# Designing a minibinder against an Oscillatoria outer membrane protein

The target was an outer membrane protein/peptidoglycan-associated (lipo)protein from Oscillatoria acuminata, possibly a single domain of it.

Target sequence: MGVTRPSQPVTPSEVGGDKAQGKSEFNPRKNPVAQIYFPTNDSKLDSQDIGILFLLANALEGAEFVSLNFYGYADKREAVDYNLQLTDLRTASVSSRLLTLLDKQNVNDYEALDVPLSEIERPQNGTTAEELKPFRRVDIEIQQLKSHIPQVK

Starting binder, 81 residues: MLFEELLEKFEKMDEEELEELMKEYEKIQEKQRNGQPLSKNEIQISILMQIFYLILMQQNSEGESSGGKRRTKRKKRRRRR

Folding the sequences together gives this model.
């Protein structure tokens, strides 16, 4: 498995206690830098997904340090244990590809944390695969970014 | 987009241009919360705004520590260089 979180799923409010405040406020912990969506029961990246990760890696080129969290989600239609495995695979697919791209972009130092969350996001309104697509995803969050600002004359 | 090019873009924006970009970013955030698809341009804006904000926070807070810090465990992958 490789996931260190407990076998118990976490509640949606566990991520941050301040989600109810600040409308339109910019908060990087509440606003992932990118989201990757998946078909039902799928954890593979398509060409659009890889394009998104390439854009993100290019934007991070040359960073001194970047810390990234990958939160994996599934929709409600399967059992929690199955979806925990699925979200573990989803986060691994995304993080593996992005970290490979960061290596190519000369990012000096990075950390990545995969956080598979199964079907914990609620409420999930809808019953069809199309209606539930928003819940089949990986959110990429930049936890910390350090960069050298070049000297400009 | 190279990191240096990103910084040059943000340095060239005046306050009005930045405010317009932030308003557009807020609309993008709404789409993300609702699970609505983003265009390629909207994805780029989302990435740029997040990185720009984090760079500004770095300059204001002057972070501590770098290197040396070890947070191994879990599925943490760490790569130097």
């Amino acid at each position: 498995m490789g996931v260190t979180r407990p076998s118990q799923p976490v509640t949606p409010s566990e991520v941050g206690g301040d989600k109810a405040q600040g409308k339109s406020e910019f908060n990087p912990r509440k606003n992932p830098v990118a989201q990757i969506y998946f078909p039902t029961n799928d954890s593979k990246l398509d060409s659009q997904d890889i394009g998104i990760l390439f854009l993100l890696a290019n934007a991070l080129e040359g960073a001194e340090f970047v810390s990234l969290n990958f939160y994996g989600y599934a929709d409600k239609r399967e059992a929690v244990d199955y979806n925990l495995q699925l979200t573990d695979l989803r986060t691994a697919s995304v993080s593996s590809r992005l970290l490979t791209l960061l290596d190519k972009q000369n990012v000096n130092d990075y950390e990545a944390l995969d956080v598979p969350l199964s079907e914990i996001e609620r409420p999930q309104n809808g019953t069809t695969a199309e209606e539930l697509k928003p819940f089949r995803r990986v959110d990429i969050e930049i936890q910390q970014l350090k960069s050298h600002i070049p000297q400009v004359k | 987009m190279l990191f240096e090019e990103l910084l040059e873009k943000f340095e060239k924006m005046d306050e009005e241009e930045l405010e317009e970009l932030m308003k557009e970013y807020e609309k993008i955030q709404e789409k993300q919360r609702n699970g609505q698809p983003l265009s390629k341009n909207e994805i780029q804006i989302s990435i740029l705004m997040q990185i720009f904000y984090l760079i500004l926070m770095q300059q204001n807070s002057e972070g501590e520590s770098s290197g040396g810090k070890r947070r191994t465990k879990r599925k943490k992958r760490r790569r130097r260089r």

The site centred on a nonpolar patch formed by the target's V33, I52, L55, L56, A59, L60, I142 and L145, flanked by the loops bearing N31 and I149. Binder helix 3 lay across the patch, helix 2 met the N31 loop, and a basic C-terminal tail reached acidic target residues including D103, D109 and E111.

All structures and binding outcomes here were computed, and none was checked by experiment. Each variant was made from, and compared with, the best design so far, called the reference.

## The flanks of the binding face

With Q29N, I43M and R79M in place, the binder was predicted to hold the target more loosely. In the reference, binder Q29 had rested on target N31, I43 on target I52, and the tail's R79 had formed a salt bridge with target D103. Methionine cannot make that bridge, but the variant had no reliable pose, and the loss could not be traced to one mutation. The starting design remained the reference.

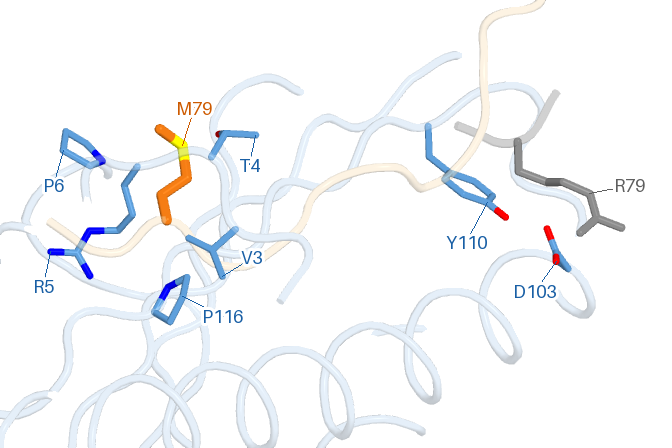
R79M overlaid on the reference pose near target D103 and Y110, with the old side chain gray, the new one orange and target residues blue. Each close-up shows one of several predicted models, with close polar atoms joined by dashes; the text goes by what most predictions agree on, which may be fewer bonds.

As for Q29T, Q32S and N34A, predicted binding was essentially unaffected. These mutations shortened side chains on helix 2, where Q29 had met target N31, Q32 had met target Q35, and N34 had grazed target P134. Those contacts seemed to contribute little at this stage, although the variant's placement was uncertain. It was not kept.

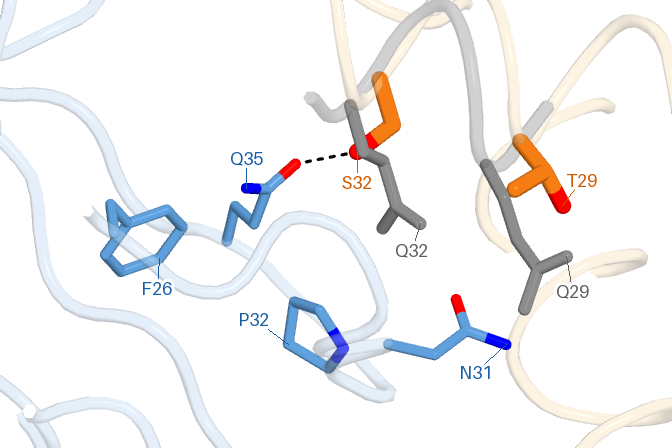
Q32S and Q29T beside target N31, P32 and Q35.

What L2K and S66E did together was boost predicted binding. Binder L2 had leaned against target E61. Lysine kept that packing through its hydrocarbon stem and added a salt bridge through its charged tip. Binder position 66 made no lasting contact before or after, so the new bridge was the likelier explanation, though the pose also shifted and binder R77 lost its bridge to target D114. This variant became the reference.

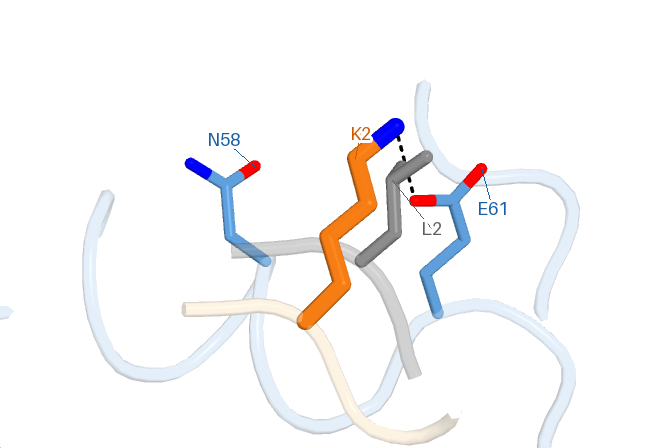
L2K beside target N58 and E61.

## Helix 3 and the neighbouring helices

The modelled interaction of the S46N variant gained greatly in strength over the reference. On helix 3, S46 had hydrogen-bonded to the backbone of target V33, whereas the longer asparagine reached the backbone of both P32 and V33. The pose shifted, bringing binder Q32 into a hydrogen bond with target N31 and binder L7 against target P150. An amide can both donate and accept hydrogen bonds, which probably suited this exposed backbone and helped seat the neighbouring helices. S46N was carried forward.

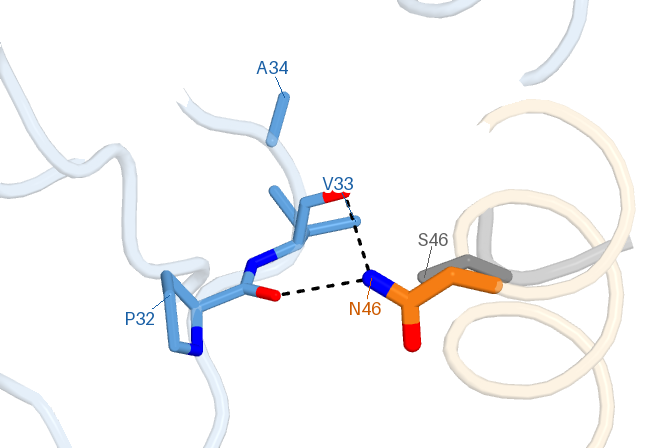
S46N beside target P32, V33 and A34.

The pairing of I47M and I51Q was predicted to be highly unfavorable. Both isoleucines had sat in the nonpolar patch, I47 against target V33, L55 and L56, and I51 against target A59 and L60. No dependable pose emerged for the variant. Burying a polar glutamine there was plausibly costly, and flexible methionine may have fitted less well, but the effects were not separated. Both isoleucines stayed.

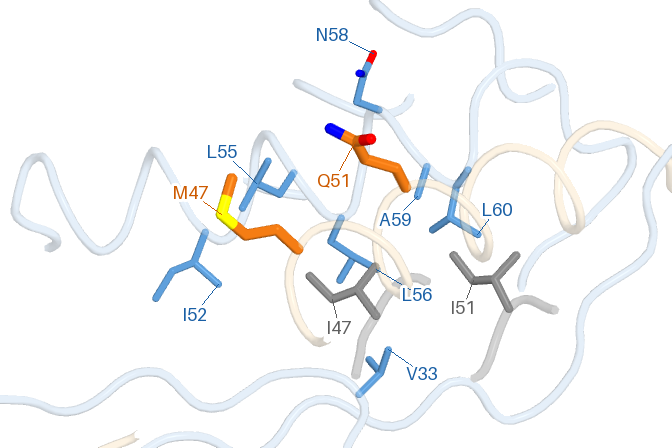
I47M and I51Q overlaid on the reference pose, near target V33, L55, L56, A59 and L60.

It would seem that F3L, Q32M and R33E left predicted affinity lower. Binder L3 found target I149, where F3 had only brushed A59, while E33 lost the faint contacts R33 had made with the target's R29–N31 loop. Binder M32 packed against target P32 and Q35 but lacked glutamine's hydrogen bonds to N31 and the P32 backbone. That loss was a plausible cause, though not an isolated one, and the variant was set aside.

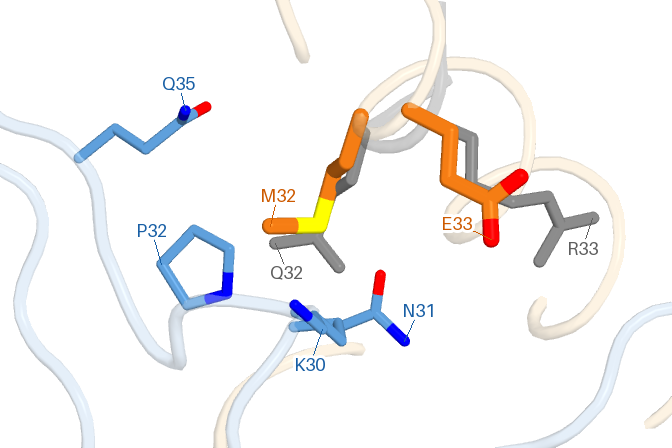
Q32M and R33E beside target K30, N31, P32 and Q35.

## The basic tail

Once R77T was introduced, the binder was predicted to bind much as before. R77 had formed a salt bridge with target D103, and threonine made no persistent contact. In the shifted pose, binder I55 packed against target L145. Either this compensated or the bridge was worth little, as is common for exposed charges on flexible segments. The reference was unchanged.

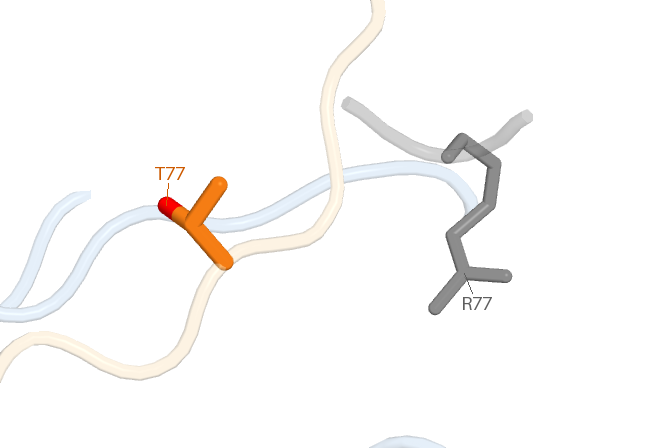
R77T with the old binder overlaid on the new pose, and no target residue near enough to draw.

In the case of R74G, computed binding was about the same. R74 had only skimmed target D109, whereas glycine made a backbone hydrogen bond with target Y110. Binder R71 and K75 gained salt bridges to target D109 and D103, respectively. The tail apparently exchanged one arrangement for an equivalent one, and the mutation was not retained.

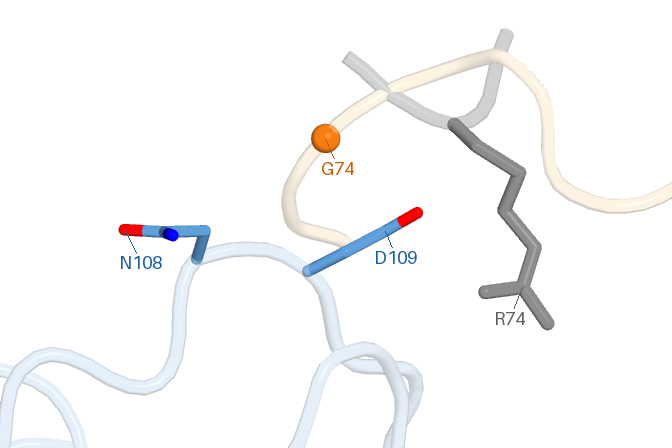
R74G near target N108 and D109, with the old binder overlaid on the new pose.

## Around the target's N31 loop and nonpolar patch

The effect of Q29S, N46L and R77H was to reduce predicted binding sharply. Leucine resembles asparagine in size but has no side-chain hydrogen bonds to offer, and binder L46 scarcely reached target V33. Binder S29 and Q32 both loosened their hold on target N31. New hydrogen bonds from binder H77 to target S95 and D114 did not make up the difference. Given the earlier S46N result, losing asparagine was the leading suspect. The variant was dropped.

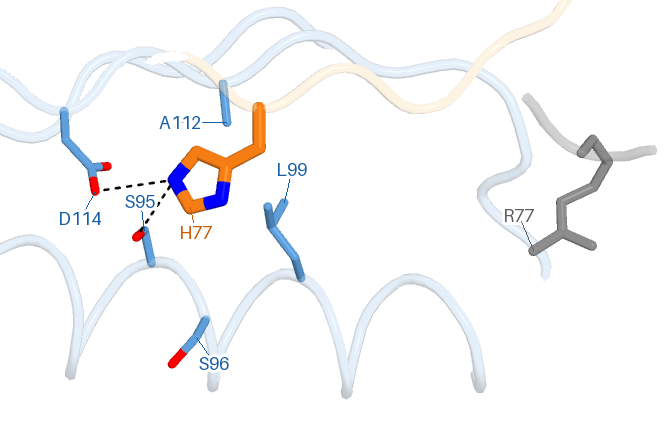
R77H near target S95, L99, A112 and D114, with the old binder overlaid on the new pose.

The interaction modelled for L54K, K76E and R77M kept roughly the strength of the reference. Binder K54 preserved leucine's packing against target I142 and L145 and added a hydrogen bond to the I142 backbone, suggesting room for a polar tip on a long nonpolar stem. In the tail, E76 and M77 made no sustained contact, giving up K76's light touch and R77's bridge to target D103. None of these mutations was kept.

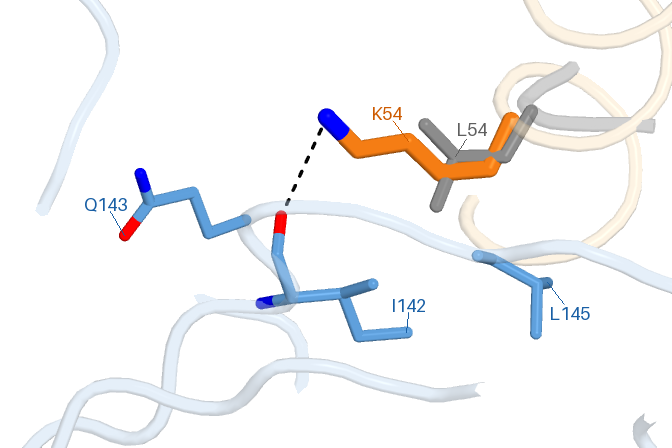
L54K beside target I142, Q143 and L145.

Q32D on its own was strongly unfavorable for predicted binding. Binder Q32 had hydrogen-bonded to target N31 and the P32 backbone, but the shorter aspartate only grazed target Q35 and Y37. As the pose moved, binder Q29 left target N31, N46 lost its bond to target P32, and L7 left target P150. Serine had been tolerated here before N46 arrived, so glutamine seemed to matter as part of the network formed since then. Q32 was retained.

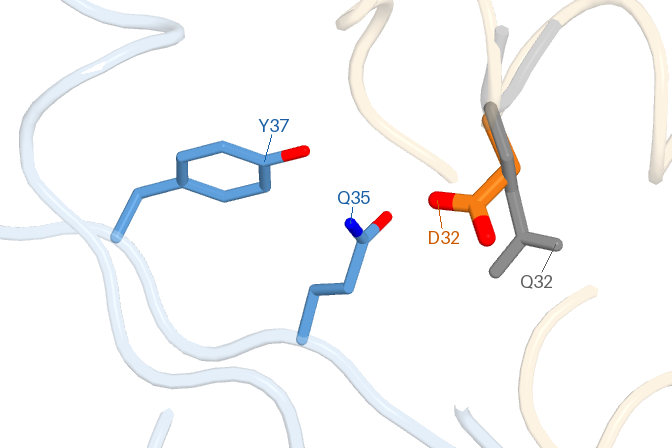
Q32D near target Q35 and Y37, with the old binder overlaid on the new pose.

F3E, N34H and N46E appeared to leave computed affinity far lower. Binder F3 and N34 had made only glancing contacts, with target A59 and R29 respectively, while N46 had gripped the target backbone. Glutamate is longer than asparagine and, when charged, cannot donate a hydrogen bond. This may have been decisive, but no trustworthy pose was available to show it. The reference stood.

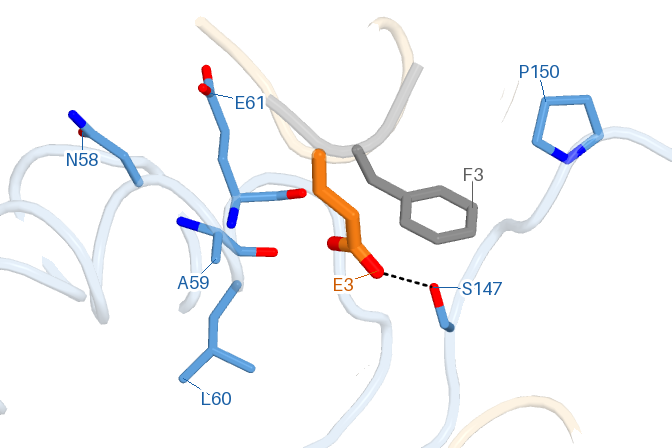
F3E near target A59, L60, E61 and P150.

Once K2L and N46S restored the starting residues at those positions, the binder was predicted to bind far more loosely, and its placement became uncertain. The mutations removed the charge paired with target E61 and the amide that spanned target P32 and V33. Binder E66 was still present and evidently could not sustain the earlier gains alone. K2 and N46 stayed.

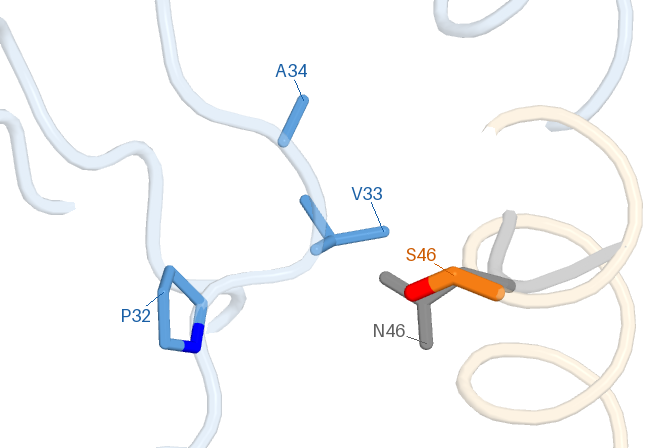
N46S beside target P32, V33 and A34.

## The rim, the tail and helix 3

With F3L, P37M and Q58Y, predicted binding improved. Binder L3 packed against target P150, as did its neighbour E4. Binder M37 reached target Y37 and K133, where proline had made no regular contact. Binder Y58 gave up glutamine's hydrogen bond to the target S147 backbone and packed against K146 and S147, while binder I51 gained contact with target I142. Broader packing probably explained the gain, although no single mutation could be credited. This variant became the reference.

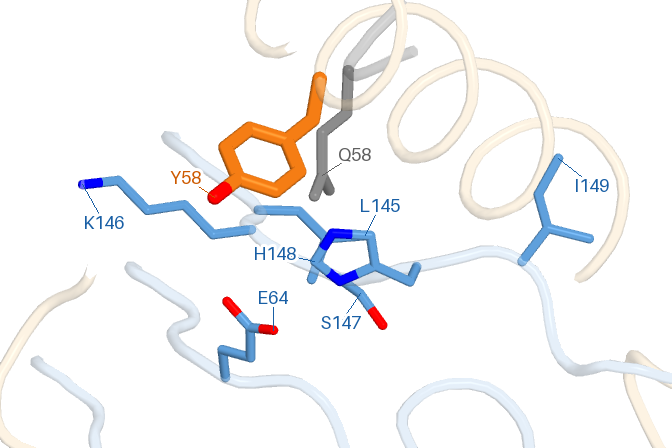
Q58Y beside target K146, S147 and H148.

What K76V and R81E did was leave predicted binding about where it was. These tail positions touched the target only lightly before and after: position 76 moved from target D109 and Y110 to L99 and A112, and position 81 from target L113 and D114 to L117. Binder R71 replaced R78 in a salt bridge with target E111, again suggesting interchangeable charges. The variant was not adopted.

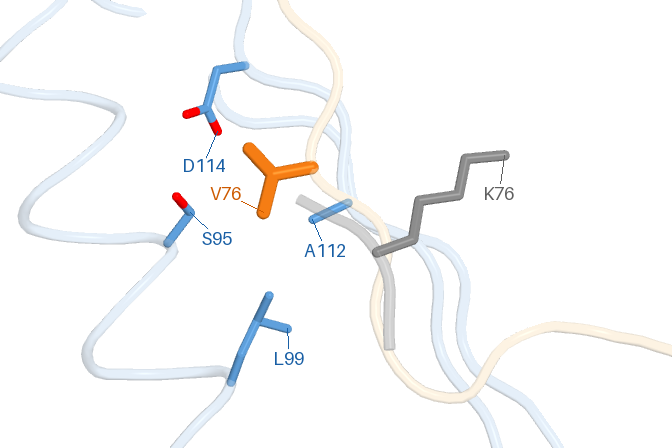
K76V near target S95, L99, A112 and D114, with the old binder overlaid on the new pose.

The K75E variant's computed interaction stayed close to the reference in strength. Binder K75 had no stable partner in this reference, and glutamate merely brushed target A112, which may explain why reversing the charge mattered so little. K75 was left in place.

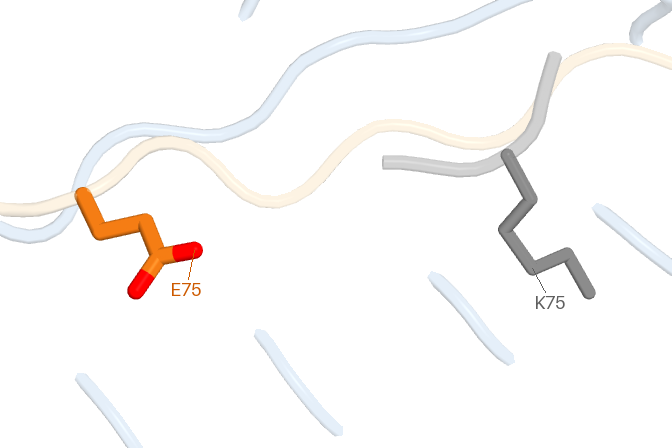
K75E with the old binder overlaid on the new pose, and no target residue within drawing range.

I51F with R71M had no clear effect on predicted binding. Binder F51 kept isoleucine's contacts with target A59, L60 and I142 and added L56, but in the shifted pose binder L54 lost target I142 and L145. The larger ring seemed to redistribute packing without improving it. Binder M71 gave up only a faint contact with target D109. The reference was kept.

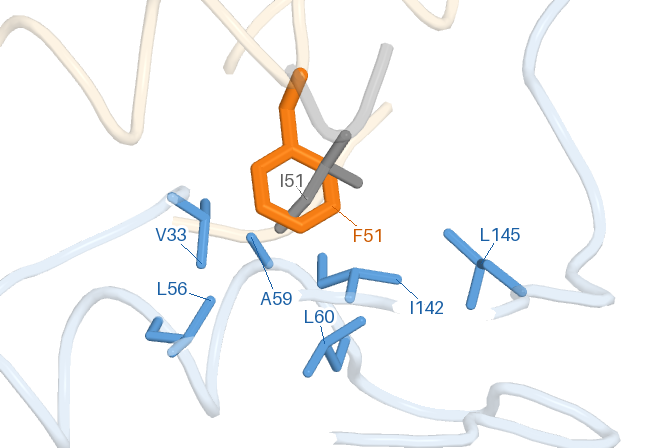
I51F among target V33, L56, A59, L60, I142 and L145.

It would seem that N46D and I51V left modelled affinity much lower. Aspartate keeps asparagine's shape but replaces its hydrogen-bond donor with a negative charge, likely a poor match for the backbone of target P32 and V33. Valine offers less bulk than isoleucine against target A59, L60 and I142. With no convincing pose, their shares of the loss remained unknown, and neither was kept.

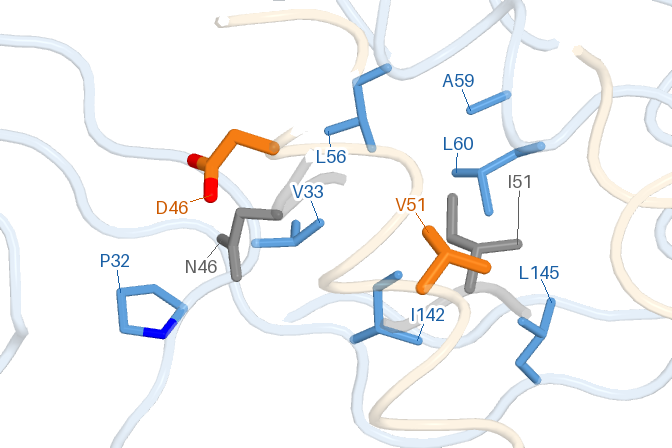
I51V and N46D near target P32, V33, A59, L60 and I142.

## What the target asks of a binder

The best design carried L2K, F3L, P37M, S46N, Q58Y and S66E. It was predicted to bind far better than the starting design, with a confidently modelled interface.

Final sequence: MKLEELLEKFEKMDEEELEELMKEYEKIQEKQRNGQMLSKNEIQINILMQIFYLILMYQNSEGESEGGKRRTKRKKRRRRR

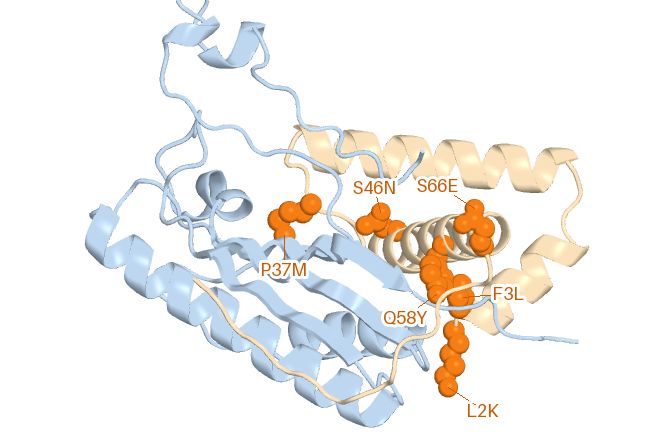
The final complex, with the target pale blue, the binder pale orange and side chains that differ from the start as orange spheres.

The predictions favored neutral amides facing the target's N31–V33 segment. Binder N46 and Q32, each supported by a single-mutation comparison, hydrogen-bonded there alongside Q50. Every variant that replaced N46 fared far worse, though each carried other mutations too. Acidic or purely nonpolar side chains at either 32 or 46 appeared best avoided.

On the nonpolar patch, the predictions favored keeping binder I43, I47, I51 and L54. Variants with phenylalanine at 51 or lysine at 54 held level, whereas those with a polar or smaller residue at 51 did badly, again alongside other changes. At the rim, the favored set was binder K2 opposite target E61, with L3, M37 and Y58 supplying packing.

The tail's salt bridges shifted readily, and most changes there made little difference. The predictions gave priority to hydrogen bonds with the target's exposed backbone and to a well-filled nonpolar patch beside it.